# A nanobody against a Pasteurellaceae plasmid stabilization protein

The surface this nanobody covers combines a strand with neighboring helices, where aromatic and aliphatic side chains lie among acidic ones. It belongs to a plasmid stabilization system protein from Pasteurellaceae. All structures and binding outcomes here are computed, with no laboratory measurement behind them.

Target sequence: MVPEMPPKKYVVSPQAHTNLENIFLNVAFYTCSYQSSEKLFDELFGTFELLALFPTMGIKGNLNGTREFYKRGYRIVYEVQDEYVIILAVLHCKQNIHKE

Starting nanobody: QVQLQESGGGLVQAGGSLRLSCAASGHLFKYYTVGWFRQAPGKEREFVGAIGGGGGGTSYADSVKDRFTISRDNAKNTVYLEMNNLKPEDTAVYYCAATWSSLGKRLSDSDFLYWGQGTQVTVSS

The predicted pose of the binder on its target:
């Protein structure tokens, strides 16, 4: 049991960085709109900030020690550390994840 | 994939002011935390200050607090370092750097993914 402390920060792992770059390009290609990709990214980074504030709001993930949160059909895999949450991956769901 | 380019360095007299720019490529710049580092001859590279992405705040090393100001213009994909009341001790190569990590994390040079080429600032007495 850990008393809630000042808000944690978030760190984006190299894997998650690669995931996000690919997501940006794929959405821009699919929608023919960089603006659509930017809107999605505002929501994703806003979610990372929420996870830093509320690290346990995601559900426990498949791997030991990980948690998952879903936003706009993307699965955000993350881990809670002492001073930060680390965004481990951002993965495409098999369902329709873009309905713009 | 982001490329960073510093500009605005040069020679200035002690007490003077200088503004450095860090221009970036790409649509994702506004999400990066951008930091400024400097390295004087014979010394280790040191943190100067940073500005967070997504409306995050600023942080400064104690040695430059109240003299240096970091700002950003996301429409121009640019971060600025305004340096006032410059001292000979501020003489160094200044680097900008970027990372996806947010927002108030303790920042060392190993946290940054992308680096500019550096720009020389020389403060004469």
């Amino acid at each position: 049991m850990v008393p809630e402390m000042p808000p944690k920060k978030y760190v984006v792992s190299p894997q998650a960085h690669t995931n996000l770059e690919n997501i940006f390009l794929n959405v821009a290609f699919y929608t023919c709109s960089y603006q659509s990709s930017e809107k999605l990214f505002d929501e994703l980074f806003g979610t990372f900030e929420l996870l830093a504030l509320f690290p346990t709001m995601g559900i426990k993930g498949n791997l030991n020690g990980t948690r998952e949160f879903y936003k706009r059909g993307y699965r955000i895999v993350y881990e809670v550390q002492d001073e930060y949450v680390i965004i481990l991956a951002v993965l495409h769901c098999k369902q329709n994840i873009h309905k713009e | 994939q982001v490329q960073l380019q510093e500009s605005g360095g040069g020679l200035v007299q002690a007490g003077g002011s200088l503004r450095l720019s860090c221009a970036a490529s790409g649509h994702l710049f506004k999400y990066y935390t951008v930091g400024w580092f400097r390295q004087a001859p014979g010394k280790e590279r040191e943190f100067v200050g940073a500005i967070g992405g997504g409306g995050g705040g600023t942080s400064y090393a104690d040695s430059v607090k109240d003299r240096f100001t970091i700002s950003r213009d996301n429409a121009k994909n640019t971060v600025y370092l305004e340096m006032n009341n410059l001292k000979p001790e501020d003489t160094a190569v200044y680097y900008c750097a970027a990372t996806w990590s947010s927002l108030g994390k303790r920042l060392s040079d190993s946290d940054f993914l992308y680096w500019g080429q550096g720009t020389q600032v020389t403060v004469s007495s």

Residues are numbered sequentially along each chain, not by an antibody scheme. Every swap is made in the binder, on the best version so far, called the working design.

## CDR3 between helix and strand

The first swap is W100L, replacing a tryptophan that rests against target V12, H17 and F45. Relative to the starting design, it raises predicted affinity. Leucine keeps those partners, reaches target L20 and hydrogen-bonds to H17 through its backbone. A smaller, branched side chain probably fits this largely nonpolar hollow more comfortably. W100L is carried forward.

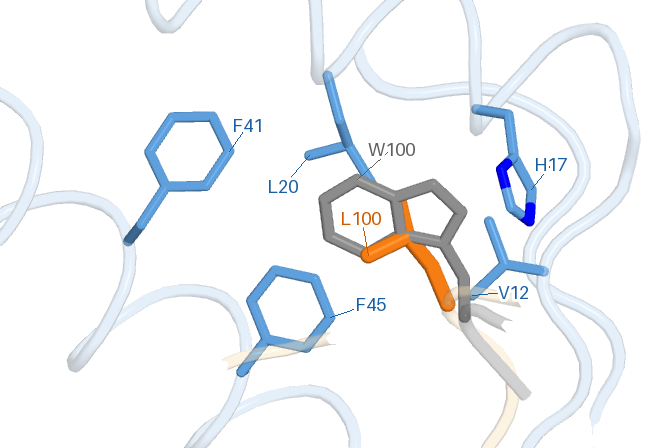
W100L beside target V12, H17, L20, F41 and F45, with the old side chain gray, the new one orange and target residues blue. Here and below, any dashes link polar atoms that lie close in one sampled model; some don't hold up in repeat predictions, and the text doesn't count them.

Next door, S101L replaces a serine that touches target V11 and hydrogen-bonds to the backbone of V12. The prediction is a far worse binder. Leucine still meets V11, but the hydrogen bond goes, as do binder L113's contact with target H17 and binder Y114's bond to target E21. Extra bulk without a hydroxyl may unseat the loop from the strand. Serine stays.

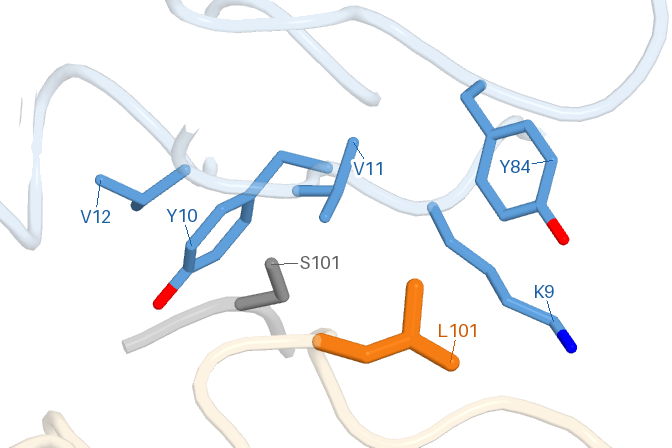
S101L with target K9, Y10, V11, V12 and Y84.

## Around the CDR1 and CDR3 contacts

H27Y changes a CDR1 histidine lying against target F24 and Y34. This variant is modelled to bind about as strongly as the working design. Tyrosine keeps both neighbors and adds target L25, so either ring seems adequate. Like any swap that only ties, it is not kept.

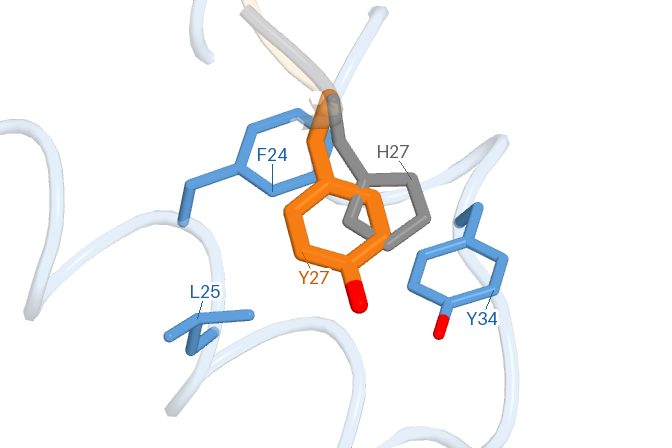
H27Y with target F24, L25 and Y34.

G104Q adds a side chain where CDR3 only grazes target K9. In the model, it performs on par with the working design. Glutamine settles against K9, but contact with a flexible lysine may be worth little.

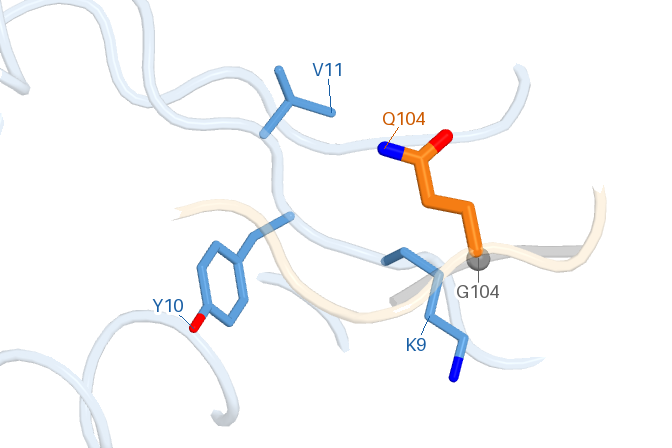
G104Q with target K9, Y10 and V11.

Y32W replaces a CDR1 tyrosine that hydrogen-bonds to target E21. Binding is expected to be neither stronger nor weaker. Tryptophan finds no lasting partner, suggesting that the original bond is dispensable.

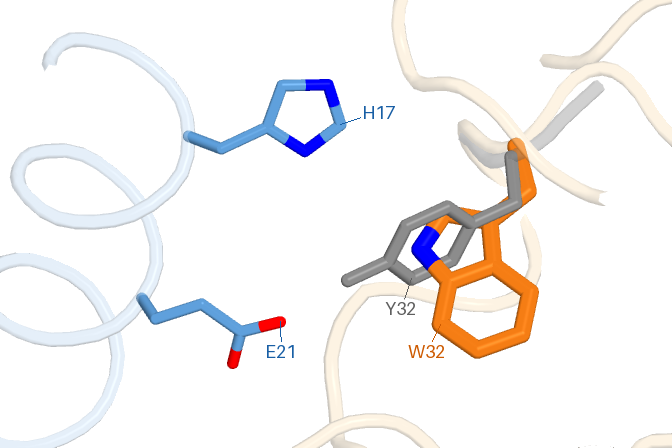
Y32W with target H17 and E21.

L100E puts an acid in place of the leucine nestled among target V12, H17, L20 and F45. Compared with the working design, it lowers predicted affinity. Glutamate touches V12 and H17 and hydrogen-bonds to the latter, but loses L20 and F45, while binder L28 leaves target E21. Stripping water from a charged group in nonpolar surroundings probably costs more than the bond repays. Leucine remains.

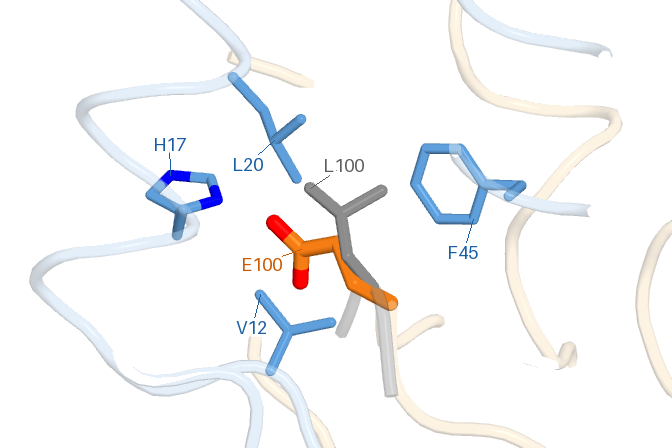
L100E with target V12, H17, L20 and F45.

R106Q removes a positive charge from a CDR3 position that just brushes target K9. The computed result is essentially no change in binding. Glutamine is equally peripheral, and binder Y114 loses its bond to target E21 without evident cost.

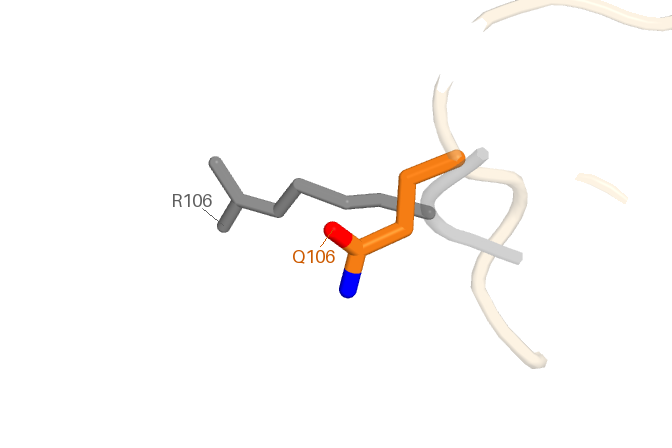
R106Q, with no target residue near enough to draw.

L113M exchanges a CDR3 leucine resting on target P14 and H17. The variant is predicted to bind about as tightly as the working design. Methionine covers the same residues, as suits a nonpolar side chain of similar size.

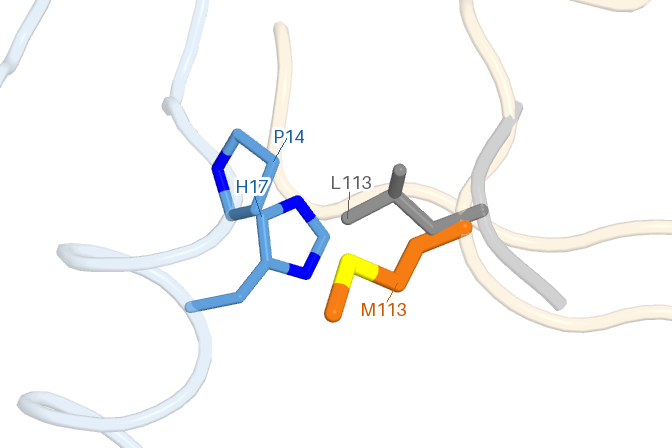
L113M with target P14 and H17.

Y32H returns to the tyrosine bonded to target E21. Its computed binding is level with the working design's. Histidine, like tryptophan, makes no stable contact, reinforcing the inference that this bond contributes little.

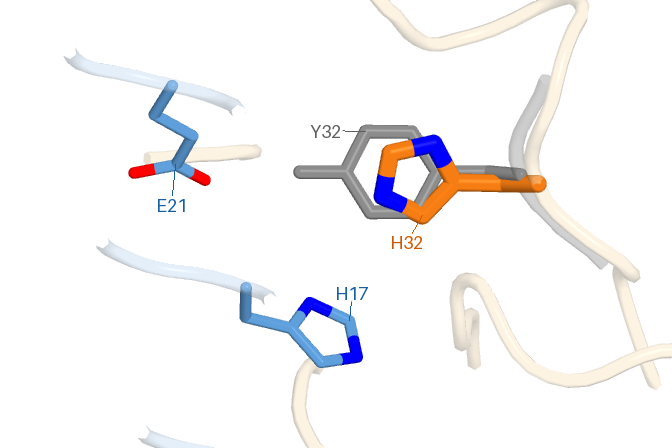
Y32H with target H17 and E21.

## CDR2 and the CDR3 flanks

G53R places arginine at a CDR2 glycine with no lasting target contact. The model gives reason to expect stronger binding. Arginine lies against target F45 and forms a salt bridge with E49. It plausibly suits this spot because its long stem can cover an aromatic ring while its charged tip reaches an acid. The working design becomes W100L/G53R.

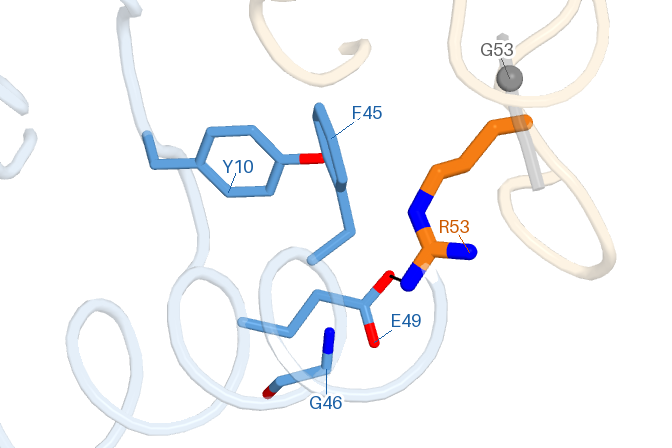
G53R with target Y10, F45, G46 and E49.

G104S revisits the glycine skimming target K9. It leaves predicted affinity near baseline. Serine contacts K9, and binder Y32 picks up a bond to target E21. As with glutamine, closer contact here seems to offer little.

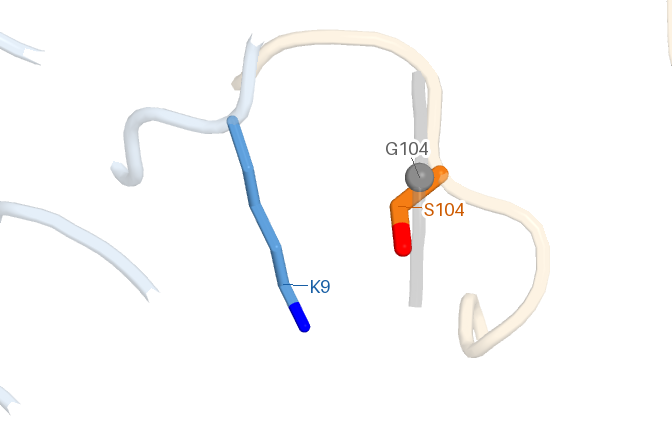
G104S with target K9.

L113A trims the leucine that now leans on target H17. The prediction is no appreciable change in binding. Alanine hardly reaches H17, so this packing appears optional. That also makes its loss an unlikely main cause of the S101L result.

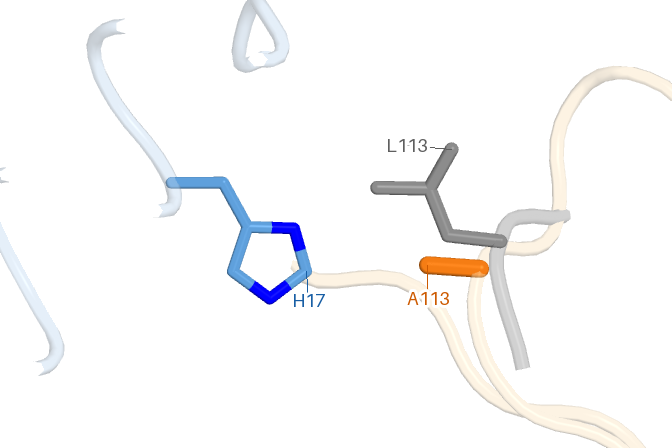
L113A with target H17.

G55S alters another CDR2 glycine without a steady target partner. Modelled binding is about as strong as the working design's. Serine also makes no persistent contact, probably because it sits too far away.

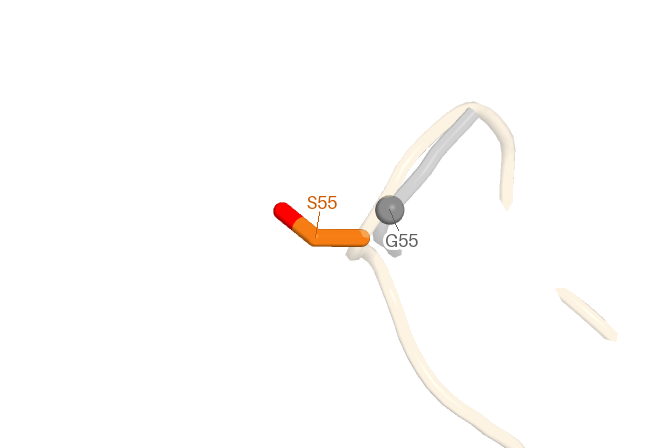
G55S, with no target residue within drawing range.

L103M swaps a CDR3 leucine in marginal contact with target K9. The variant roughly matches the working design in the prediction. Methionine loses even that touch, which suggests the position contributes little directly.

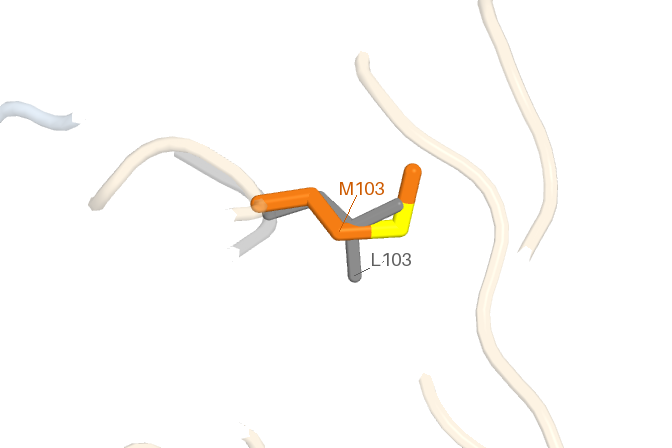
L103M, with no target residue close enough to show.

## Side chains around target V12 and F45

L100Q replaces the leucine that currently contacts target V12, H17 and F45, with a backbone bond to H17. Binding is expected to be weaker. Glutamine retains V12 and H17 and hydrogen-bonds to the histidine, but loses F45. Because neutral glutamine suffers as glutamate does, charge alone is unlikely to be the problem: the site seems to need nonpolar packing that extends to F45. Leucine is retained.

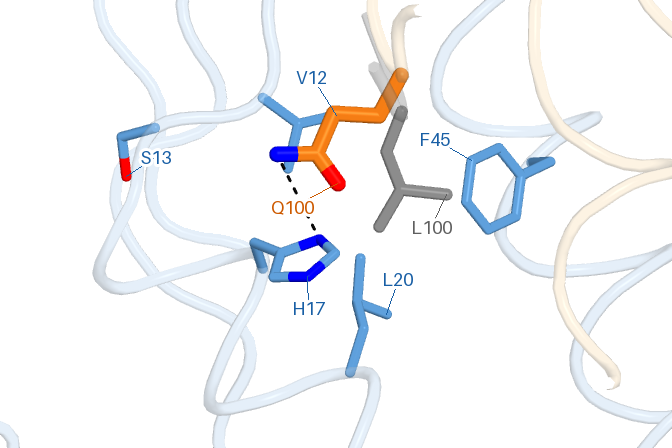
L100Q with target V12, S13, H17, L20 and F45.

Y31L replaces a CDR1 tyrosine that lies against target F41, D42 and F45 and hydrogen-bonds to D42 and the E38 backbone. Predicted affinity falls below the working design's. Leucine keeps the phenylalanines but loses the polar links, and binder L28 slips off target E21. Nonpolar contact alone appears insufficient here, and tyrosine stays.

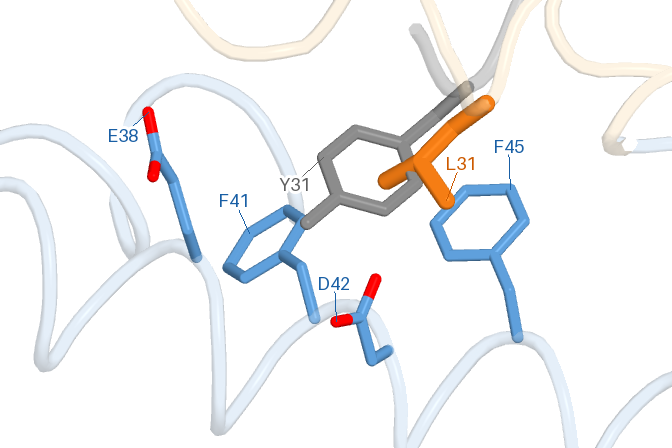
Y31L with target E38, F41, D42 and F45.

T99D changes a CDR3 threonine that only glances off target H17. The prediction is a better binder. Aspartate itself merely grazes target V12, while binder Y32 gains a hydrogen bond to H17. These contacts do not clearly explain the gain, though an effect on loop shape is possible. T99D joins the working design.

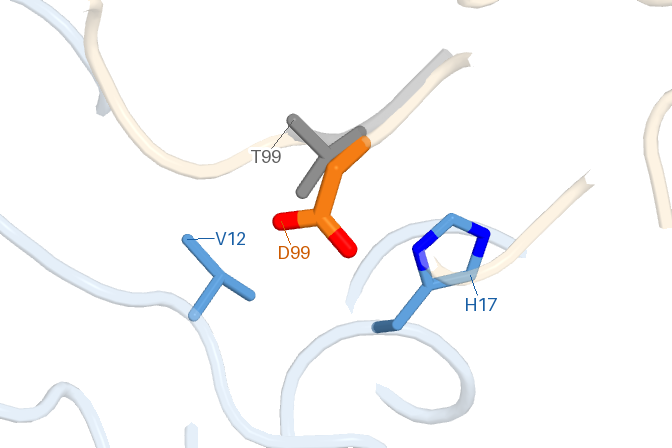
T99D with target V12 and H17.

Y31K again replaces the tyrosine spanning target F41 and F45 and bonded to D42 and the E38 backbone. This variant is computed to bind about as strongly as the working design. Lysine touches both phenylalanines and forms a salt bridge with D42, while binder K30 moves its own bridge from target D42 to E38. Binder L100 regains target L20 and its backbone bond to H17, and binder Y32 loses its bond to H17. Tyrosine and lysine both pair packing with a polar link to D42, which leucine cannot, and this may explain the pattern. The swap is not adopted.

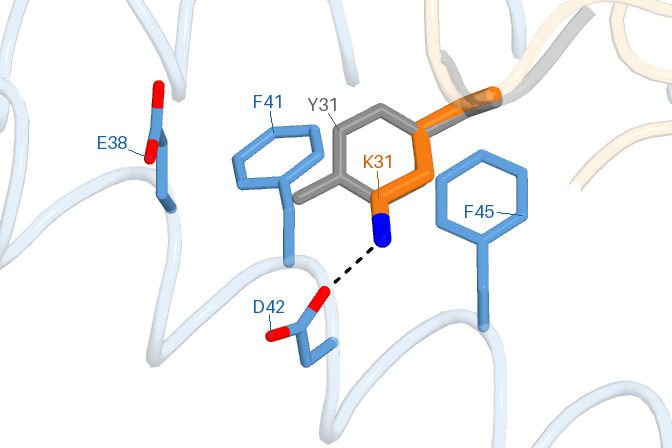
Y31K with target E38, F41, D42 and F45.

## The assembled interface

The best design overall is G53R/T99D/W100L. It is predicted to bind far better than the starting nanobody, and its interface is modelled with confidence.

Final sequence: QVQLQESGGGLVQAGGSLRLSCAASGHLFKYYTVGWFRQAPGKEREFVGAIGRGGGGTSYADSVKDRFTISRDNAKNTVYLEMNNLKPEDTAVYYCAADLSSLGKRLSDSDFLYWGQGTQVTVSS

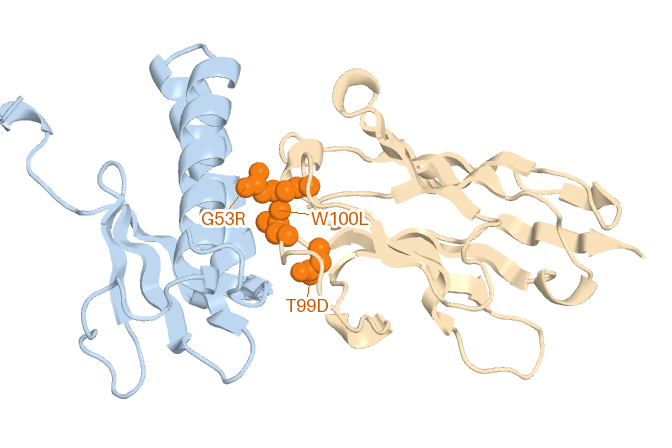
The final complex, with the target pale blue, the binder pale orange and side chains that differ from the start shown as orange spheres.

## What the target wants from a binder

The predictions favor a nonpolar side chain at binder position 100, fitted among target V12, H17 and F45. Leucine does better there than tryptophan, glutamate or glutamine. At 101, they favor small, hydrogen-bonding serine against the target strand. Binder S102 bonds to the backbone of target Y10, and binder L28, K30 and Y114 also sit in the interface, but none of these is tested by a swap.

Around target F45, the predictions favor side chains that combine packing with a polar tip: tyrosine or lysine at binder 31, reaching target D42, and arginine at binder 53, reaching target E49. Aspartate is preferred at binder 99, for uncertain reasons. Binder positions 27, 32, 55, 103, 104, 106 and 113 tolerate the swaps tried without a clear gain.

The changes to avoid, according to the models, are a polar side chain at binder 100, nonpolar bulk at 101, and a residue at 31 that cannot engage target D42.